# Mutating a minibinder against a PhnB-like protein

The target is a bacterial PhnB-like domain-containing protein.

Target sequence: MQGFPKVKTCLWFDDQALPAAEFYCSLIPDSRIDNVGRYPEGNGMAEPGKVLIVEFTLAGTPYQGLNGGPHFMLDEAVSISVSTQDQAETDRLWDALTADGGEESQCGWLKDRFGLSWQIVPKRSVELLSGPKAAQVWPALMQMRKIDIAALEAAAG

Starting minibinder: MNLFEWWDELGKESTTEKQKEKYKEALPYHHALATLFAYVAPLKDDEESKKEVENQVIKKIKEIYNS

Predicted structure:
């Protein structure tokens, strides 16, 4: 049933779509590379066999990674939001995504080494931020890059 | 004026190079906080509490802009 999704999100990369997709699939459960499209012989555009497009699925959501060259750059106008189960999952994703040229941003946002923006948002943090102690929780969140559930719990009292 | 309208107006008012630099410096805070607020606010049913949080977000962003 996943073979022909009606809609896919295409992400533009300079030339790292395959290593990016492999990285994401290694981090997000129930994810896989679906297809790797390569330039054929005689294409006139790039060395035959180079990756042009990668189709992949992250937790049931279909994507394409396009090696489109340096003409566009990913920015914060698109991001992948991950609802994490606990601090351990939050830490694991945060550490992996910010490594090796990734960058922390504020309040659960980051940009990975391939330029893709992510939101790493624990389920518990949403509950606290929308709960009866929101007025105490939000100032604590404003101090954070990676979201720390225990610190938000403590702010809620 | 809501958080999103306020941020847009601040951008229009940021005309000097120093103001443009401060607007750019504050952008990651607005980006992250406004996104979370937009996601979370529909989950709350207390309008007074939502307004208080929105004002706290604006205040934090102003602190960055004016620093």

All structures and binding changes here are computed predictions, and none has been checked by experiment.

## A32L

A32L is predicted to be unfavorable for binding, so the starting design remains the reference, the best design so far and the base for each variant. The binder's Ala32, in helix 2, sits against the target's Gln106, Cys107 and Trp109. Leucine may be too bulky there, though the variant cannot be placed reliably enough to confirm a clash.

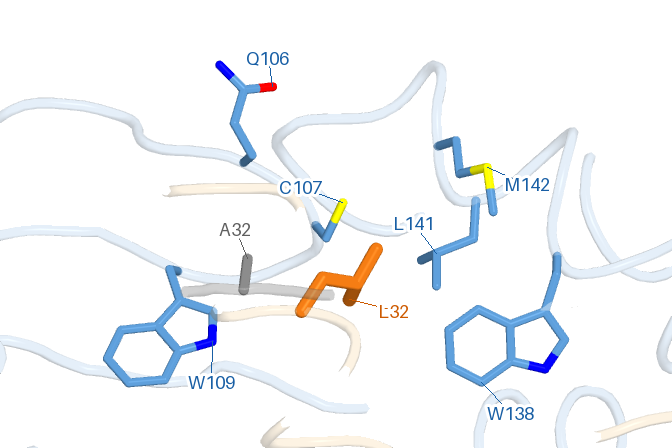
A32L laid onto the earlier design's pose, with the old side chain gray, the new one orange and target residues, including Gln106, Cys107 and Trp109, blue. In every panel, a dashed line is a polar contact in that particular model; some don't hold up in repeat predictions, and the text doesn't count them.

## L36V and L43V

Versus the reference, L36V with L43V is predicted to bind worse. On binder helix 2, Leu36 meets the target's Trp138 and Leu141, and Leu43 meets its Ser130. Valine is shorter and less suited to helices, but with no dependable model, neither mutation can be singled out.

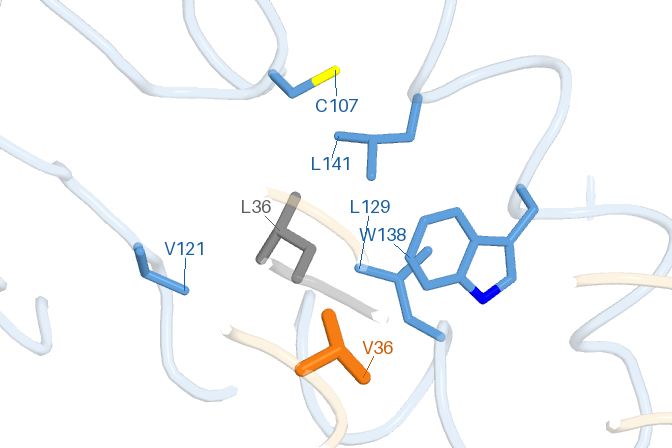
L36V near the target's Leu129, Trp138 and Leu141.

## A32I and L33I

The predicted effect of A32I with L33I is to reduce binding. Both original residues touch the target's Cys107, and Leu33 also reaches its Met142. The new contacts are uncertain, but isoleucine branches close to the backbone and could crowd this stretch of helix 2.

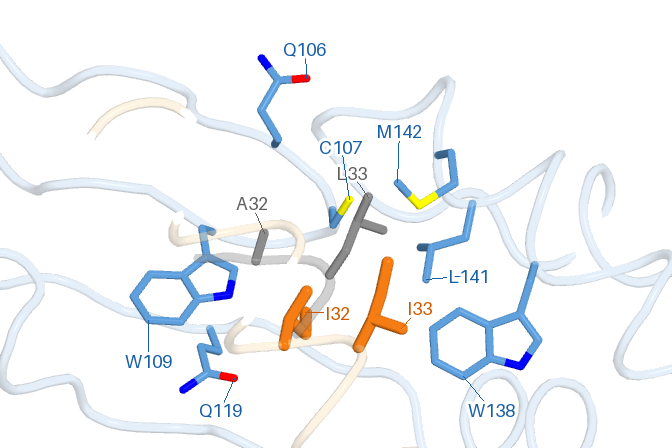
A32I and L33I near the target's Cys107, Trp109 and Met142.

## A32I and K60W

A32I with K60W is computed to be unfavorable for binding. This variant again enlarges Ala32, and puts a large ring in place of Lys60, which leans from binder helix 3 onto the target's Met142. No trustworthy pose emerges, and either increase in bulk could be responsible.

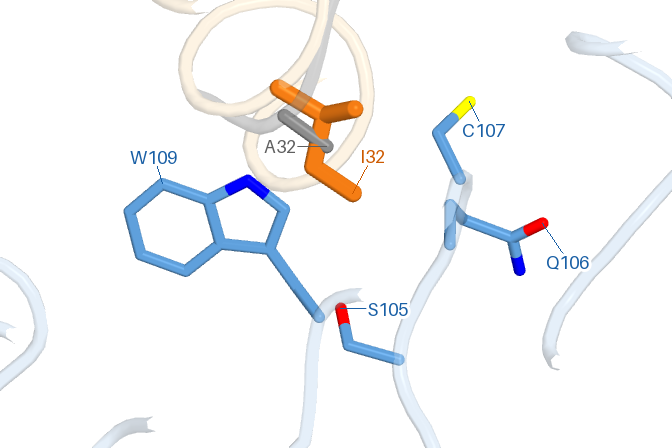
A32I beside the target's Gln106, Cys107 and Trp109.

## V57M and K60L

Compared with the reference, V57M with K60L is expected to bind worse. The binder's Val57 rests on the target's Trp138 and Met142, sharing the latter with Lys60. The variant's placement is unresolved, but it suggests that being hydrophobic is not enough to suit this patch.

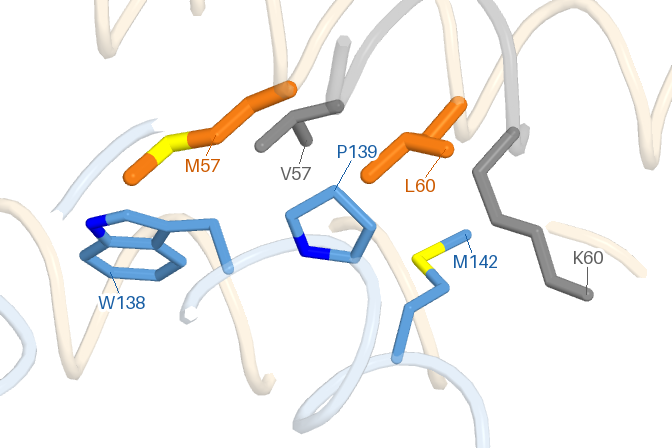
V57M and K60L with the target's Trp138, Pro139 and Met142.

## L43E

What L43E does to predicted binding is reduce it. Leu43, at the end of binder helix 2, covers the target's Ser130. Partly burying a charged glutamate could cost favorable interactions with water, although there is no reliable structure to show this.

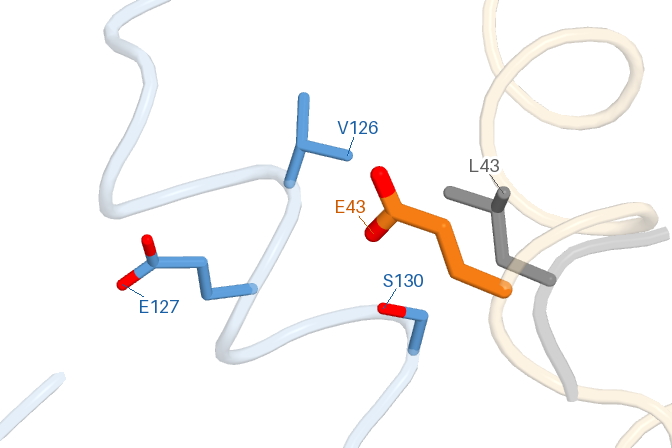
L43E laid onto the earlier design's pose, near the target's Val126, Glu127 and Ser130.

## Y39Q

Y39Q is predicted to be favorable for binding and becomes the reference. Tyr39 on binder helix 2 lies against the target's Val126, which glutamine only grazes. The binder's Phe37 also loses contact with the target's Trp138. These losses do not explain the gain, though a slimmer polar side chain may be easier to accommodate.

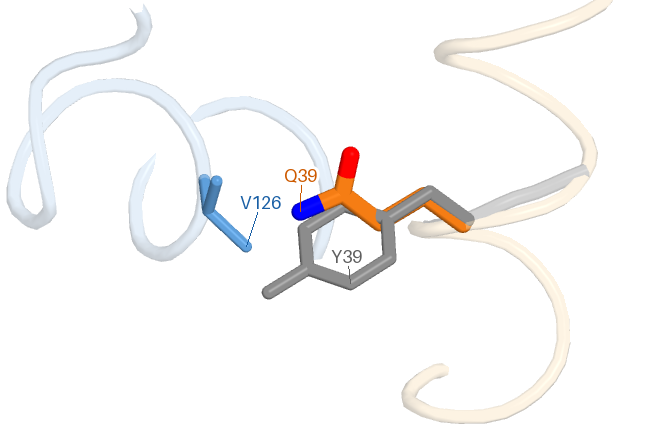
Y39Q next to the target's Val126.

## V53I

Versus the reference, V53I binds better in the prediction and is carried forward. In the current model, Val53 on binder helix 3 contacts the target's Trp138. Isoleucine keeps that contact and also reaches the target's Ala134, so its extra carbon probably fills a small nonpolar gap.

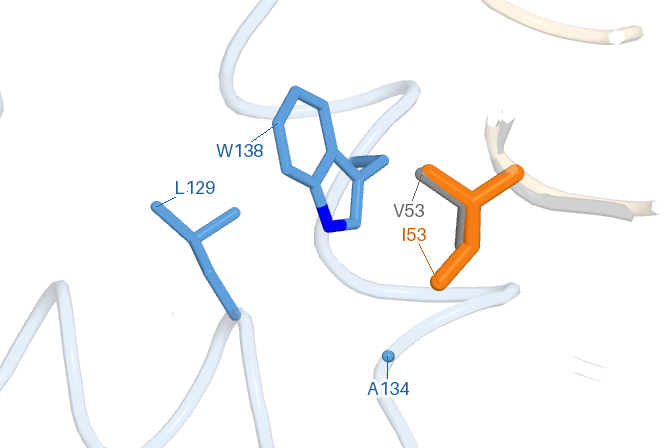
V53I with the target's Leu129, Ala134 and Trp138.

## S49L

S49L does essentially nothing to predicted binding, and the reference keeps its serine. Ser49, early in binder helix 3, has no lasting contact with the target. Leucine brushes the target's Gly131, Ala134 and Ala135, apparently too lightly to matter.

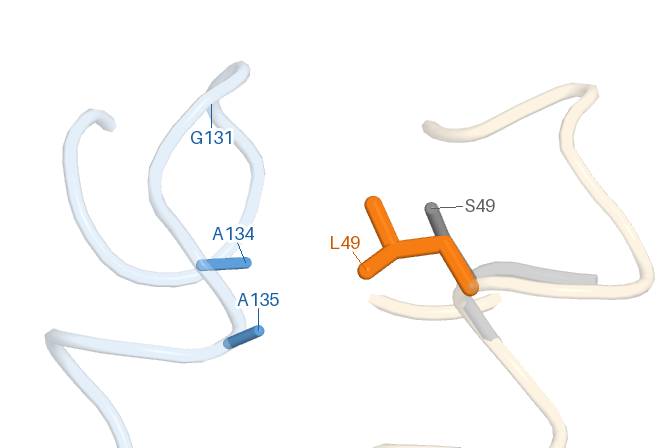
S49L near the target's Gly131, Ala134 and Ala135.

## K44I

K44I is computed to favor binding and joins the reference. Lys44, in the loop between binder helices 2 and 3, lies against the target's Ser130 and hydrogen-bonds to the backbone there and at Gly131. Isoleucine gives up the bonds but keeps the packing.

Nearby, the binder's Leu36 gains the target's Leu129, while the target's Trp138 regains binder Phe37 and loses binder Leu33. Better nonpolar packing may outweigh hydrogen bonds that must compete with water.

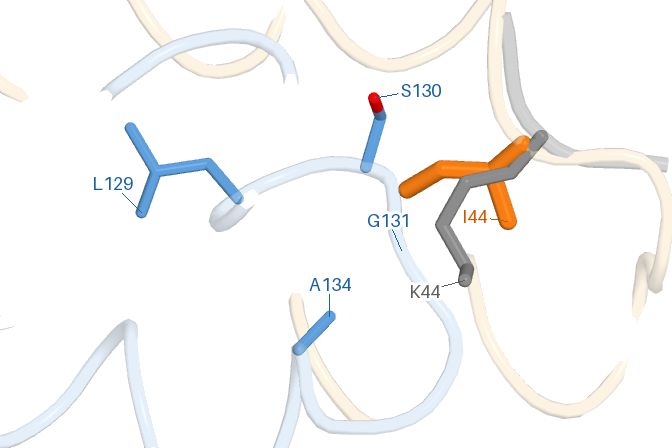
K44I with the target's Leu129, Ser130, Gly131 and Ala134.

## L43A and Q56D

Against the reference, L43A with Q56D is predicted to bind worse. Alanine hardly reaches the target's Ser130, which leucine covers. On binder helix 3, Gln56 skims the target's Ala135, Trp138, Pro139 and Met142, while the shorter, charged aspartate skims only Pro139 and Met142.

The binder's Leu36 also leaves the target's Leu129, and its Gln39 loses a hydrogen bond that the reference now makes to the target's Gln119. Either shortening could loosen the fit.

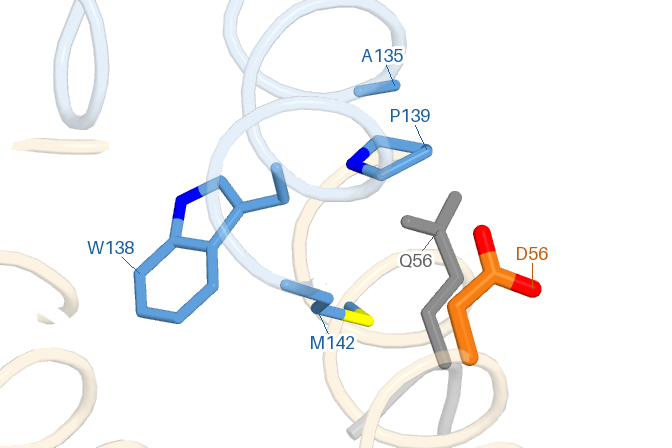
Q56D near the target's Ala135, Trp138, Pro139 and Met142.

## A32M

The modelled effect of A32M is to reduce binding sharply. Methionine touches the same target residues as alanine, Gln106 and Trp109, so the contacts alone do not explain the drop. Most likely, a tiny side chain lets binder helix 2 lie close to the target's strands, and a long one strains that fit.

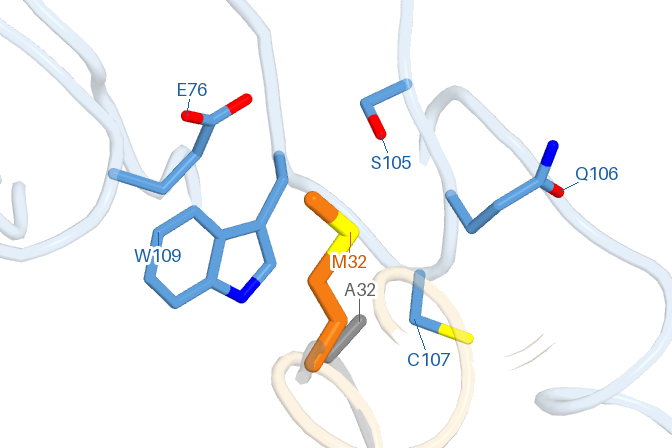
A32M beside the target's Gln106, Cys107 and Trp109.

## H31N and A32M

H31N with A32M is predicted to be strongly unfavorable for binding. His31 on binder helix 2 nestles against the target's Glu76 and Trp109 and hydrogen-bonds to the Glu76 backbone. The variant has no credible pose. Since A32M does great harm alone, we learn only that asparagine does not rescue it.

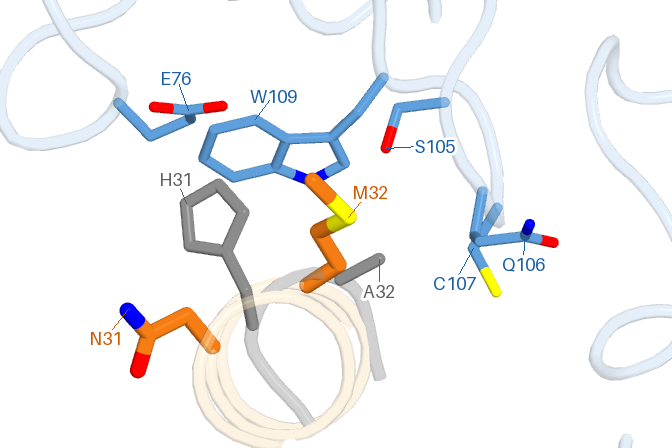
H31N and A32M with the target's Glu76, Gln106 and Trp109.

## V57I and K60H

Versus the reference, V57I with K60H is expected to bind better, and both mutations are kept. Isoleucine preserves valine's contacts with the target's Trp138 and Met142. Histidine rests on Met142 as lysine does and adds a hydrogen bond to its backbone, although the binder's His31 loses its bond to the target's Glu76. Fuller packing, the new bond or both could account for the gain.

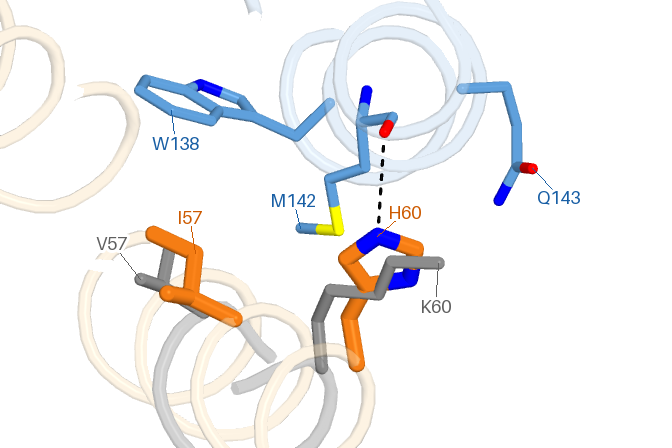
V57I and K60H with the target's Trp138, Met142 and Gln143.

## H60Y

What H60Y does to predicted binding is essentially nothing, so histidine stays. Both side chains lie against the target's Met142 and hydrogen-bond to its backbone. Either ring, with its hydrogen-bond donor, seems able to do this job.

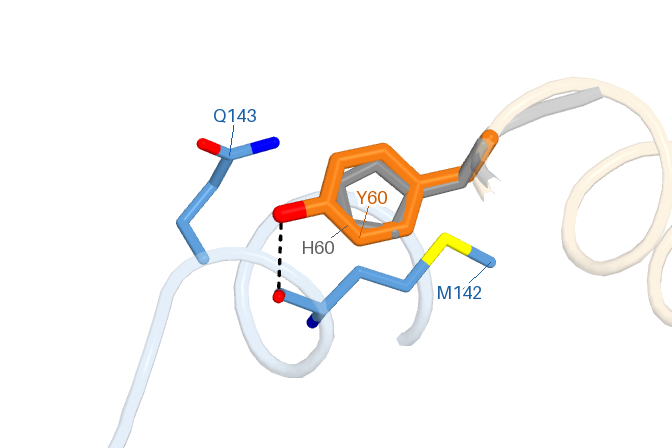
H60Y beside the target's Met142 and Gln143.

## H31F and H60D

H31F with H60D is modelled as unfavorable for binding. Phenylalanine retains histidine's contacts with the target's Glu76 and Trp109. Aspartate still touches the target's Met142 but loses the backbone hydrogen bond, as expected of a side chain with no donor.

That loss is a plausible cause, but the mutations come together and other contacts shift. The binder's Tyr29 and Leu33 gain packing, its Ala32 and Ile53 lose some, and its Gln39 stops bonding to the target's Gln119.

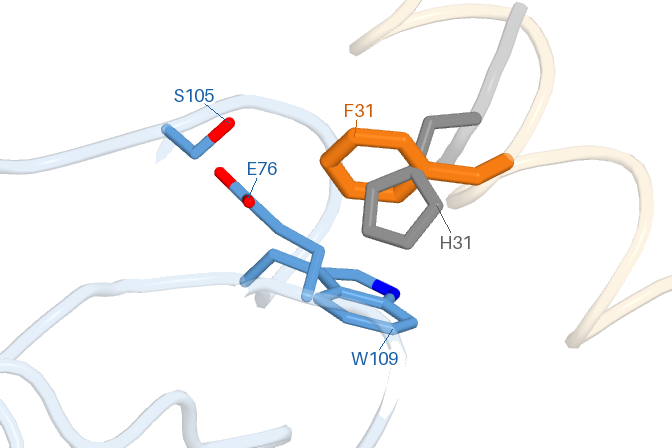
H31F with the target's Glu76, Ser105 and Trp109.

## H31I and I53L

H31I with I53L is predicted to bind about as well as the reference and is not kept. Ile31 holds histidine's place against the target's Glu76 and Trp109. Leu53 keeps the target's Ala134 and Trp138 but loses Ala135. Both binder positions appear somewhat tolerant, unless opposite effects cancel.

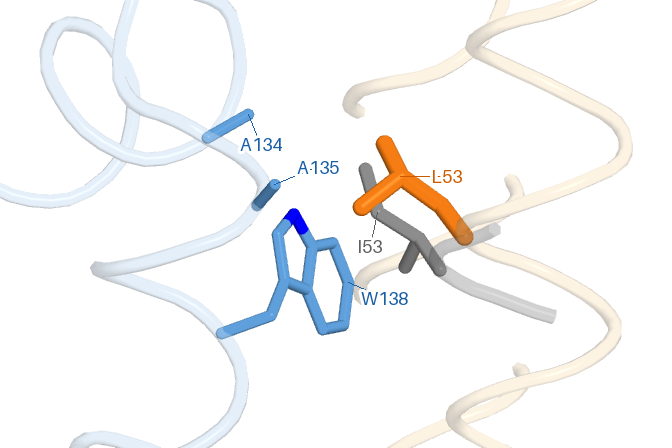
I53L near the target's Ala134, Ala135 and Trp138.

## A32L on the current reference

Here the predicted effect of A32L is to reduce binding greatly. Ala32 still sits against the target's Gln106, Cys107 and Trp109, and leucine again leaves the binder's placement uncertain. The mutations gathered elsewhere seem to have made no extra room.

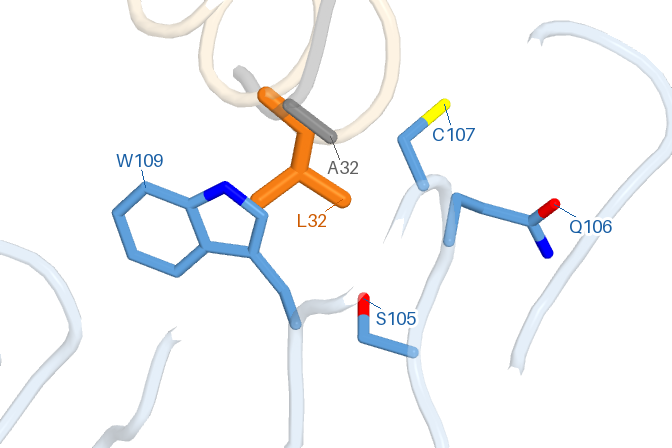
A32L beside the target's Ser105, Gln106, Cys107 and Trp109.

## I44M and S49L

I44M with S49L is computed to be favorable for binding, and both mutations enter the reference. Methionine maintains the loop's contact with the target's Ser130. Leu49 settles onto the target's Ala134 and Ala135, where serine has no steady partner. The binder's Ile53 gives up Ala135, and its Leu33 regains the target's Trp138.

S49L alone is neutral on an earlier reference, so flexible methionine may help the leucine seat itself. However, I44M is never tried alone, and other positions have changed too.

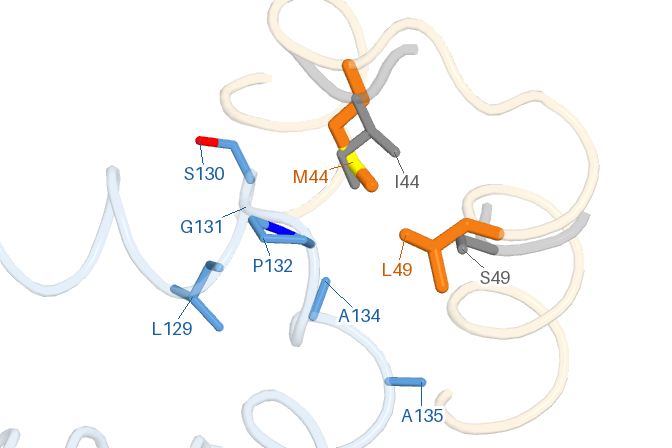
I44M and S49L with the target's Ser130, Gly131, Ala134 and Ala135.

## The resulting design

The I44M and S49L variant is the best overall and is predicted to bind far better than the start. Its interface is confidently modelled, and it differs from the start by Y39Q, K44M, S49L, V53I, V57I and K60H.

Final sequence: MNLFEWWDELGKESTTEKQKEKYKEALPYHHALATLFAQVAPLMDDEELKKEIENQIIKHIKEIYNS

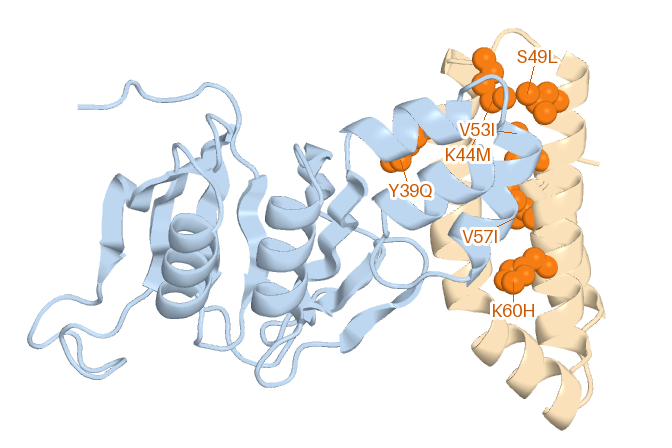
The whole final complex, with the target pale blue, the binder pale orange and side chains that differ from the start as orange spheres.

## What this target wants from a binder

The predictions favor a hydrophobic face around the target's Trp138, extending to its Leu129, Leu141 and Met142. The binder supplies this with Leu33, Leu36, Phe37 and Val40 on helix 2, and Ile53 and Ile57 on helix 3. Binder Leu43 and Met44 cover the target's Ser130, while Leu49, in company with Met44, covers its Ala134 and Ala135.

Against the target's Gln106 and Trp109, the predictions favor a very small side chain at binder position 32, flanked by Tyr29, Thr35 and the apparently more tolerant His31. The favored polar residues have specific partners: binder Gln39 bonds to the target's Gln119, Gln56 to its Ala135 backbone, and histidine or tyrosine at 60 to its Met142 backbone.

Above all, the predictions argue against enlarging Ala32, since every variant that does so fares worse. They also disfavor glutamate at binder position 43. Shorter side chains at 36 and 43, aspartate at 56 or 60, and Met57 with Leu60 deserve caution too, though that evidence comes only from paired mutations.